A nanobody against an archaeal thiamine-binding protein domain

The target, from an archaeal thiamine-binding protein domain-containing protein: MAKSCLHAEISIIPIGSSTSLSMYIASAIKAIRDSKGIRYHEVTGMGTLVEAEDMDALFRAVKAARDAIVEHGVKRVEILVRIDERFDKEKSLREKVEAVQMY

The starting nanobody (VHH): QVQLQESGGGLVQAGGSLRLSCAASRSISSFVGMNWYRQPPGMQRELVATIWFTGVTNYADSVKGRFTISRDRARNTVYLQMNSLKPEDTGVYYCNADEFNPRALRFDQYWGQGTQVTVSS

Predicted starting complex, target first:
Amino acid sequence: MAKSCLHAEISIIPIGSSTSLSMYIASAIKAIRDSKGIRYHEVTGMGTLVEAEDMDALFRAVKAARDAIVEHGVKRVEILVRIDERFDKEKSLREKVEAVQMY
Amino acid sequence: QVQLQESGGGLVQAGGSLRLSCAASRSISSFVGMNWYRQPPGMQRELVATIWFTGVTNYADSVKGRFTISRDRARNTVYLQMNSLKPEDTGVYYCNADEFNPRALRFDQYWGQGTQVTVSS
């Protein structure tokens, strides 16, 4: 397959900063959105959901988010990345949610 | 709402300089970033430079060392100093601001109308 369906949730939390937390988090979200190879992003209460072209694009976005926090003077960050990659068909994150049938 | 107005574009010979300005209709202190984009003829808009709320700056590789983004918070204005201009720098330059809306969990983006930069050989 020339293209895979690569989705991730990127959760990034600056540690030890209280007065500018929302601006640092917003900076990380902007860095993810602006990263080359990110097709789609959506902010949730748990993090930023992304659809990336490939694994390199995903980790480029993760690094950009980290840099947007660390380069602005934050001394400690926690990063969690949950990855779901599918090779048998292409689906958007929204389509995945809509396809699930709960019993 | 925010209005952004670019100025300073024009025709310049290769090797020359231009300074673009972007005036905002209110304080720029709430913007997480202000950006310059450019759209070359027949191409998609591309990010050229960003100044973050802390004053940290980032540049596209193609303009590093030649372009400088700066701001004057008292005048609510962002600048792009463009030196050593090349014909490939030709395009419409747009000012853009990102303001995060924590209630909607999204950016409100504000765009200027653009200013033409033409670099002749």
């Amino acid at each position: 397959m020339a293209k895979s369906c690569l989705h991730a949730e990127i959760s990034i939390i600056p540690i030890g900063s209280s007065t500018s937390l929302s601006m640092y988090i917003a900076s990380a979200i902007k860095a993810i959105r602006d990263s080359k190879g990110i097709r789609y992003h959506e902010v949730t209460g748990m993090g930023t959901l992304v659809e990336a072209e490939d694994m390199d694009a995903l980790f480029r976005a993760v690094k950009a988010a980290r840099d947007a926090i660390v380069e602005h003077g934050v001394k400690r960050v926690e990063i969690l990345v949950r990855i779901d990659e599918r090779f048998d068909k292409e689906k958007s994150l929204r389509e995945k949610v809509e396809a699930v049938q709960m019993y | 709402q925010v209005q952004l107005q670019e100025s300073g574009g024009g025709l310049v010979q290769a090797g020359g300089s231009l300074r673009l300005s972007c005036a905002a209709s209110r304080s720029i202190s709430s913007f997480v970033g202000m950006n310059w984009y450019r759209q070359p003829p027949g191409m998609q808009r591309e990010l050229v430079a960003t100044i973050w709320f802390t004053g940290v700056t980032n540049y596209a590789d193609s303009v590093k060392g030649r372009f400088t983004i700066s701001r004057d918070r008292a005048r609510n204005t962002v600048y792009l100093q463009m030196n050593s201009l090349k014909p490939e720098d030709t395009g419409v330059y747009y000012c853009n601001a990102d303001e995060f809306n924590p209630r909607a969990l999204r950016f409100d983006q504000y765009w200027g109308q653009g200013t033409q930069v033409t670099v002749s050989s």

The site was largely helical. It comprised target residues from Met23 to Asp34, a second helical stretch around Ala68 and Glu71, the loop residue His72, and Val43 and Thr44 on a strand. Numbering is sequential along each chain and follows no antibody scheme.

All structures and binding outcomes, however plausible, were computed rather than measured. Each trial changed one binder residue in the best design so far, called the reference.

Trial 1. F100W, in CDR3, was a probable improvement. Phe100 had rested against the target's Ala26, Ile29 and Val43, and tryptophan kept the same partners. Its larger ring presumably covered this nonpolar patch between helix and strand more fully. The variant became the reference.

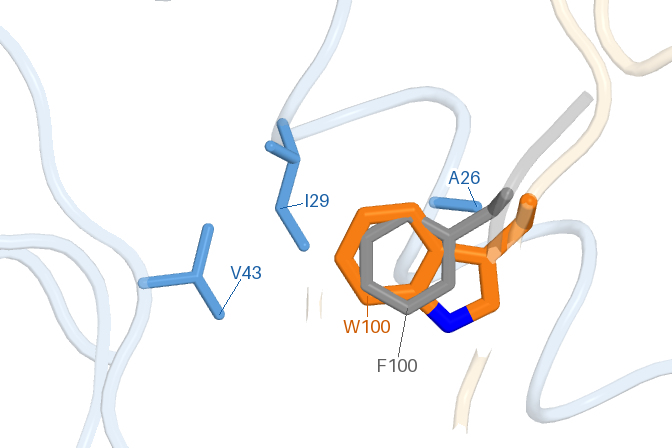
F100W beside target Ala26, Ile29 and Val43, with the old side chain in gray, the new one in orange and target residues in blue. Here and below, any dashes link polar atoms that lie close in one sampled model; only those that persist from model to model count as bonds in the text.

Trial 2. For W100L, the computed verdict was strongly detrimental. Trp100 had covered the target's Ala26, Ile29 and Val43, whereas the leucine variant could not be placed reliably. The order of tryptophan, phenylalanine and leucine suggested that the patch needed a broad ring as well as hydrophobicity. Trp100 stayed.

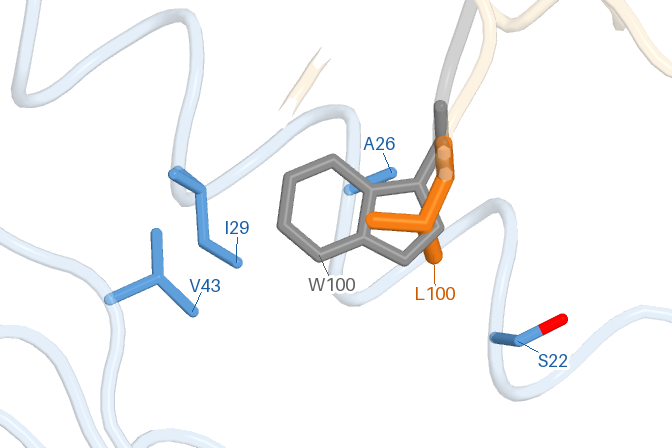
W100L with target Ser22, Ala26, Ile29 and Val43.

Trial 3. D98E, in CDR3, made for a worse predicted binder. Glutamate preserved the salt bridges that aspartate had formed with the target's Lys30 and Arg33. However, binder Asn35 lost its hydrogen bond to Lys30, and binder Val32 parted from target Met23. Accommodating the extra methylene may have disturbed these neighbors, and Asp98 was kept.

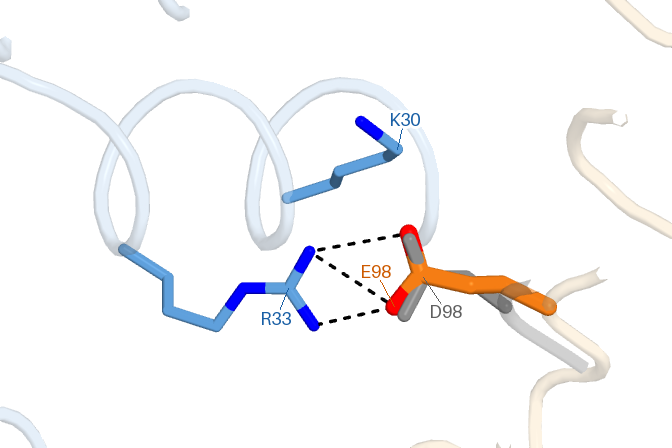
D98E with target Lys30 and Arg33.

Trial 4. N35I, in CDR1, probably left the nanobody binding less tightly. Asn35 had formed a hydrogen bond with the target's Lys30, which isoleucine only grazed. The likely cost was the loss of a polar partner for the lysine's ammonium group. The change was dropped.

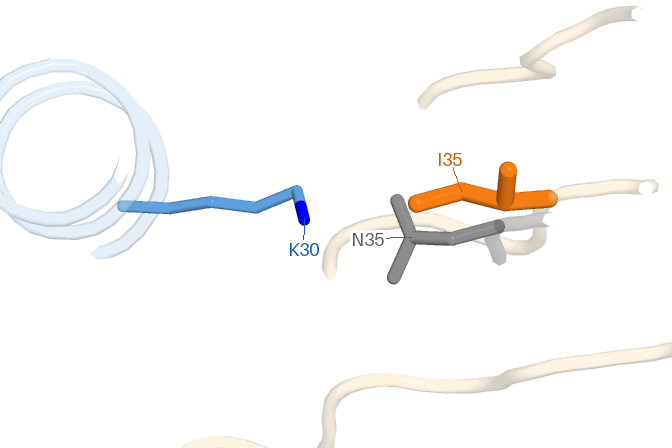
N35I with target Lys30.

Trial 5. The T54V form, changed in CDR2, was predicted to perform on a par with the reference. Valine, similar in shape but without a hydroxyl, still lay against the target's His72. The hydrogen bond to that histidine disappeared, as did its contact with binder Val56, so neither seemed essential. Thr54 remained.

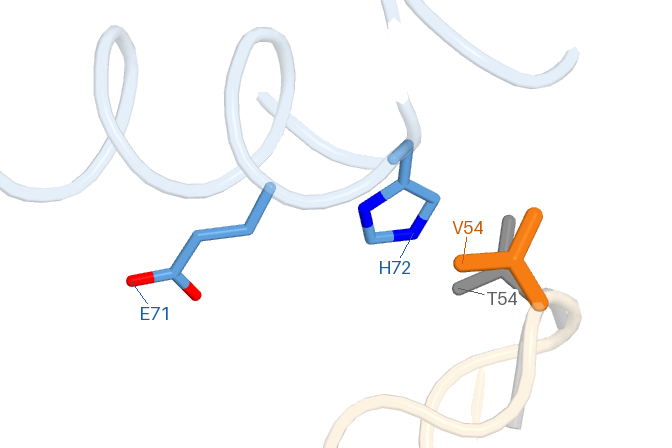
T54V with target Glu71 and His72.

Trial 6. With N35F, the modelled binder fell far short of the reference. The ring touched the target's Lys30 but could not replace asparagine's hydrogen bond. Elsewhere, binder Trp52 left target Ser27, while binder Phe53, Thr54 and Asn58 gained contacts with target His72, Tyr24 and Glu71, respectively. The bulk appeared to have shifted the interface unprofitably, and Asn35 stayed.

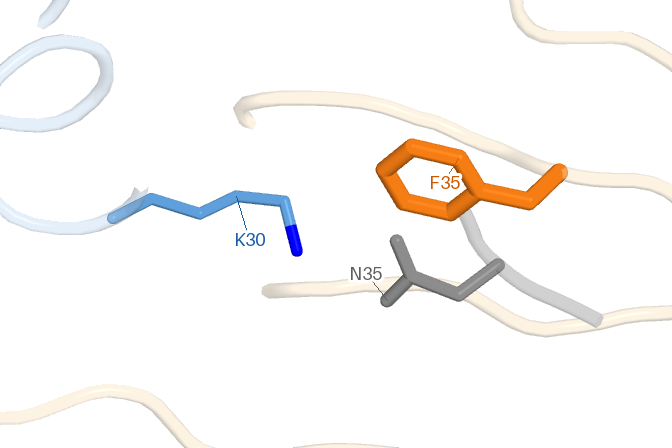
N35F with target Lys30.

Trial 7. W52D, in CDR2, was probably a wash. Tryptophan had spread across the target's Ser27, Lys30, Ala31, Ala68 and His72; aspartate instead formed hydrogen bonds with Ser27 and His72. The polar bonds apparently made up for the lost packing. The reference was unchanged.

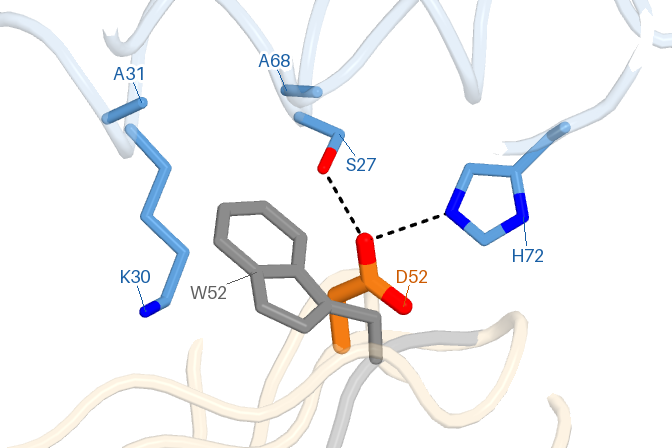
W52D with target Ser27, Lys30, Ala31, Ala68 and His72.

Trial 8. D98G was judged severely detrimental in the prediction. Glycine removed the carboxylate that had paired with the target's Lys30 and Arg33, and no dependable arrangement of the complex emerged. Taken with D98E, this implied that both charge and reach mattered. Asp98 was retained.

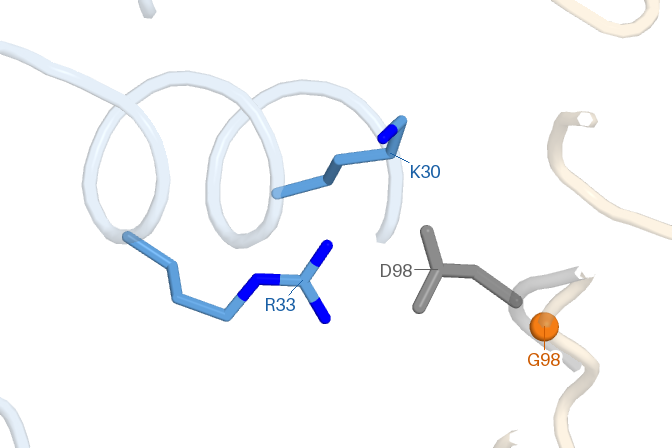
D98G laid onto the reference's pose, with target Lys30 and Arg33.

Trial 9. S30N, in CDR1, made for essentially unchanged predicted binding. Serine and asparagine alike only brushed the target's Met23, as might be expected of a position at the rim of the interface. Ser30 stayed.

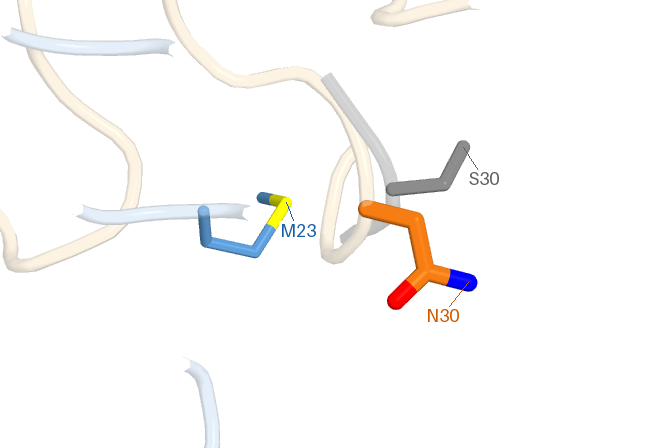
S30N with target Met23.

Trial 10. N35R was expected to leave the nanobody binding much less tightly. Asparagine's hydrogen bond to the target's Lys30 had no identifiable successor, because the variant's placement was uncertain. A long cation was plausibly unwelcome near target Lys30 and Arg33, and like isoleucine and phenylalanine it offered the lysine no side-chain oxygen. The change was discarded.

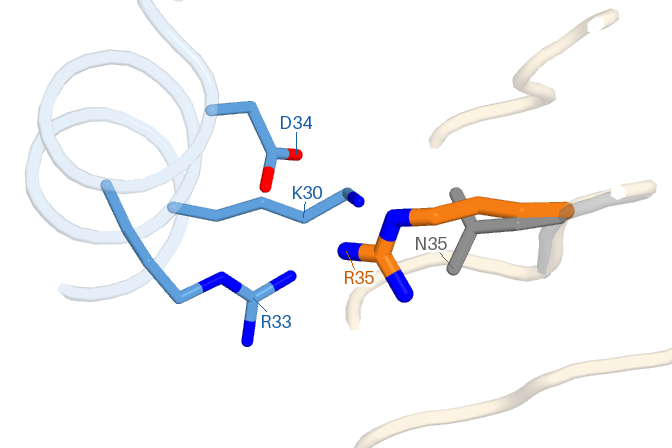
N35R laid onto the reference's pose, with target Lys30, Arg33 and Asp34.

Trial 11. The F53Y form, changed in CDR2, performed about as well as the reference in the model. Phenylalanine had leaned on the target's Met23 and Tyr24. Tyrosine kept Met23 and traded Tyr24 for His72, seemingly an even exchange. Phe53 was kept.

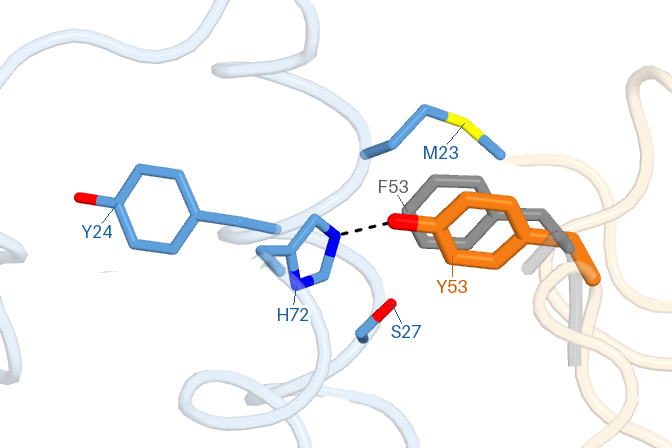
F53Y with target Met23, Tyr24, Ser27 and His72.

Trial 12. With T50N, in CDR2, the binder was predicted to underperform the reference. Both side chains made only glancing contact with the target's Lys30, so the contacts did not explain the loss. Thr50 remained.

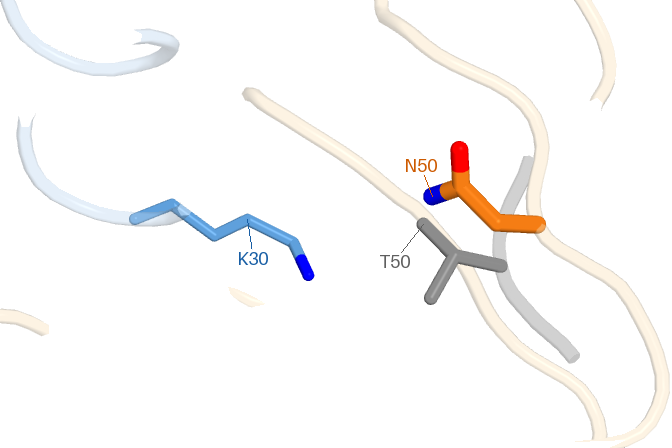
T50N with target Lys30.

Trial 13. W52Y brought a probable gain in binding. Tyrosine kept tryptophan's contacts with the target's Ser27, Lys30 and Ala68 but gave up Ala31 and His72. Binder Thr54 meanwhile met target Tyr24 and lost a hydrogen bond to His72. The smaller ring may have let CDR2 settle more comfortably, although the contacts alone did not establish this. The variant, carrying F100W+W52Y, became the reference.

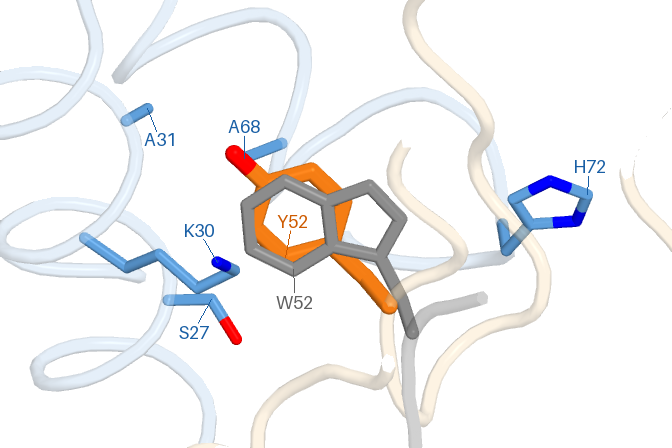
W52Y with target Ser27, Lys30, Ala31, Ala68 and His72.

Trial 14. For L105S, in CDR3, the computed effect was inconsequential. Serine touched the target's Val43 as leucine had, and binder Phe53 picked up target Thr19. A large nonpolar side chain seemed unnecessary here, but with nothing gained, Leu105 stayed.

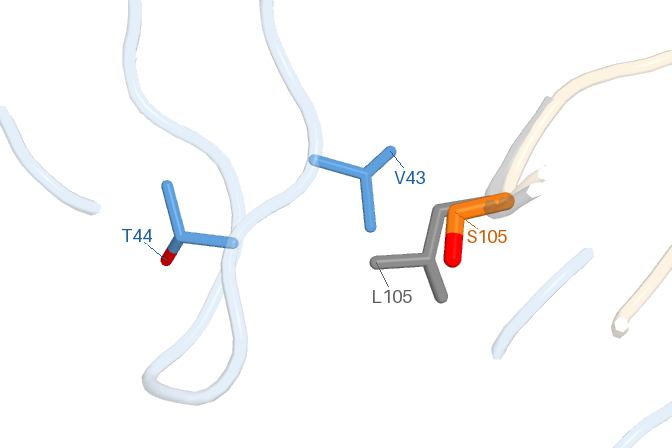
L105S with target Val43 and Thr44.

Trial 15. V32Y, in CDR1, made for a far worse predicted binder. Valine had nestled against the target's Met23, Ala26 and Ser27; tyrosine left Met23, reached Lys30 and formed a hydrogen bond with Ser27. CDR2 gained contacts with target His72 and Ser20, but binder Asn35 lost its hydrogen bond to Lys30, and binder Leu47 and Tyr52 drew away from target Asp34 and Ser27, respectively. The ring probably crowded a space suited to a small residue. Val32 was retained.

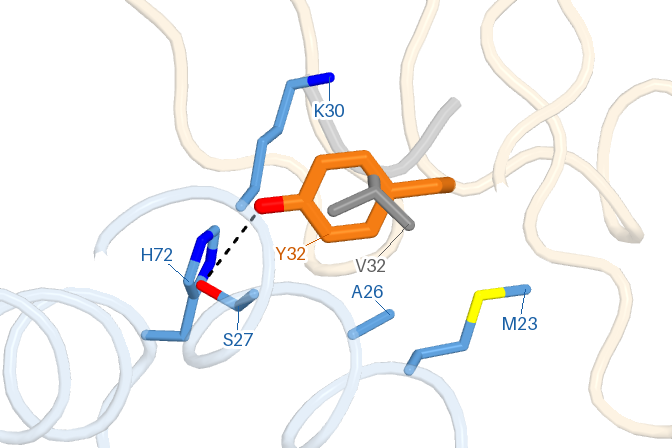
V32Y with target Met23, Ala26, Ser27, Lys30 and His72.

Trial 16. F107L, in CDR3, probably left the nanobody binding about as tightly. Leucine maintained phenylalanine's contacts with the target's Ile29 and Lys30 while losing Ala26, which suggested that an aliphatic group sufficed. The reference kept Phe107.

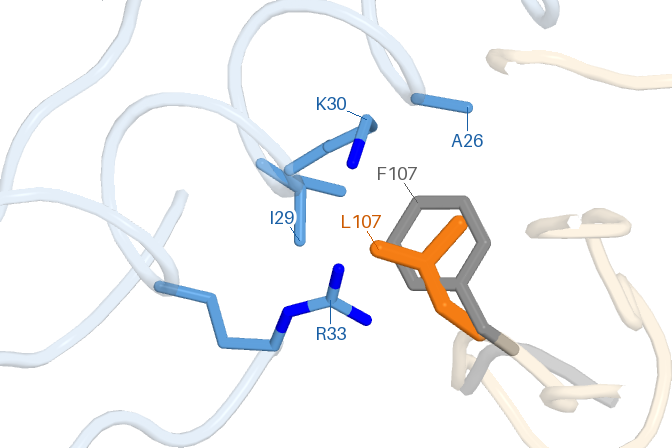
F107L with target Ala26, Ile29, Lys30 and Arg33.

The best design overall was F100W+W52Y. It was predicted to bind far better than the starting nanobody, and its interface was modelled with moderate confidence.

Its sequence: QVQLQESGGGLVQAGGSLRLSCAASRSISSFVGMNWYRQPPGMQRELVATIYFTGVTNYADSVKGRFTISRDRARNTVYLQMNSLKPEDTGVYYCNADEWNPRALRFDQYWGQGTQVTVSS

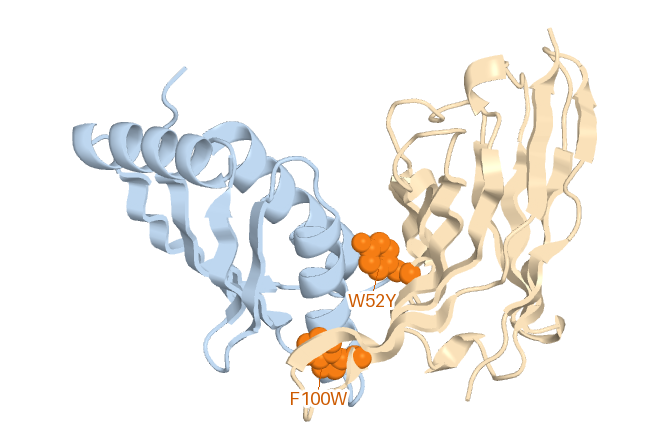
The whole final complex, with the target in pale blue, the binder in pale orange and the side chains changed by F100W+W52Y as orange spheres.

The predictions favored a binder that gave the target's Lys30 polar partners and covered the nonpolar patch beside it. On the binder, this meant a short acid at position 98 to pair with Lys30 and Arg33, asparagine at 35 to accept a hydrogen bond from Lys30, and a broad aromatic ring at 100, preferably tryptophan, over target Ala26, Ile29 and Val43. Compact valine suited position 32, and tyrosine was the best residue tried at 52. Binder positions 30, 53, 54, 105 and 107 each tolerated the one alternative tested.

The predictions disfavored leucine at 100, lengthening or removing the acid at 98, nonpolar or cationic residues at 35, a bulky ring at 32 and, for unclear reasons, asparagine at 50. New contacts were no assurance of progress: every variant that lost the hydrogen bond between binder Asn35 and target Lys30 was predicted to bind less well, whatever it gained elsewhere.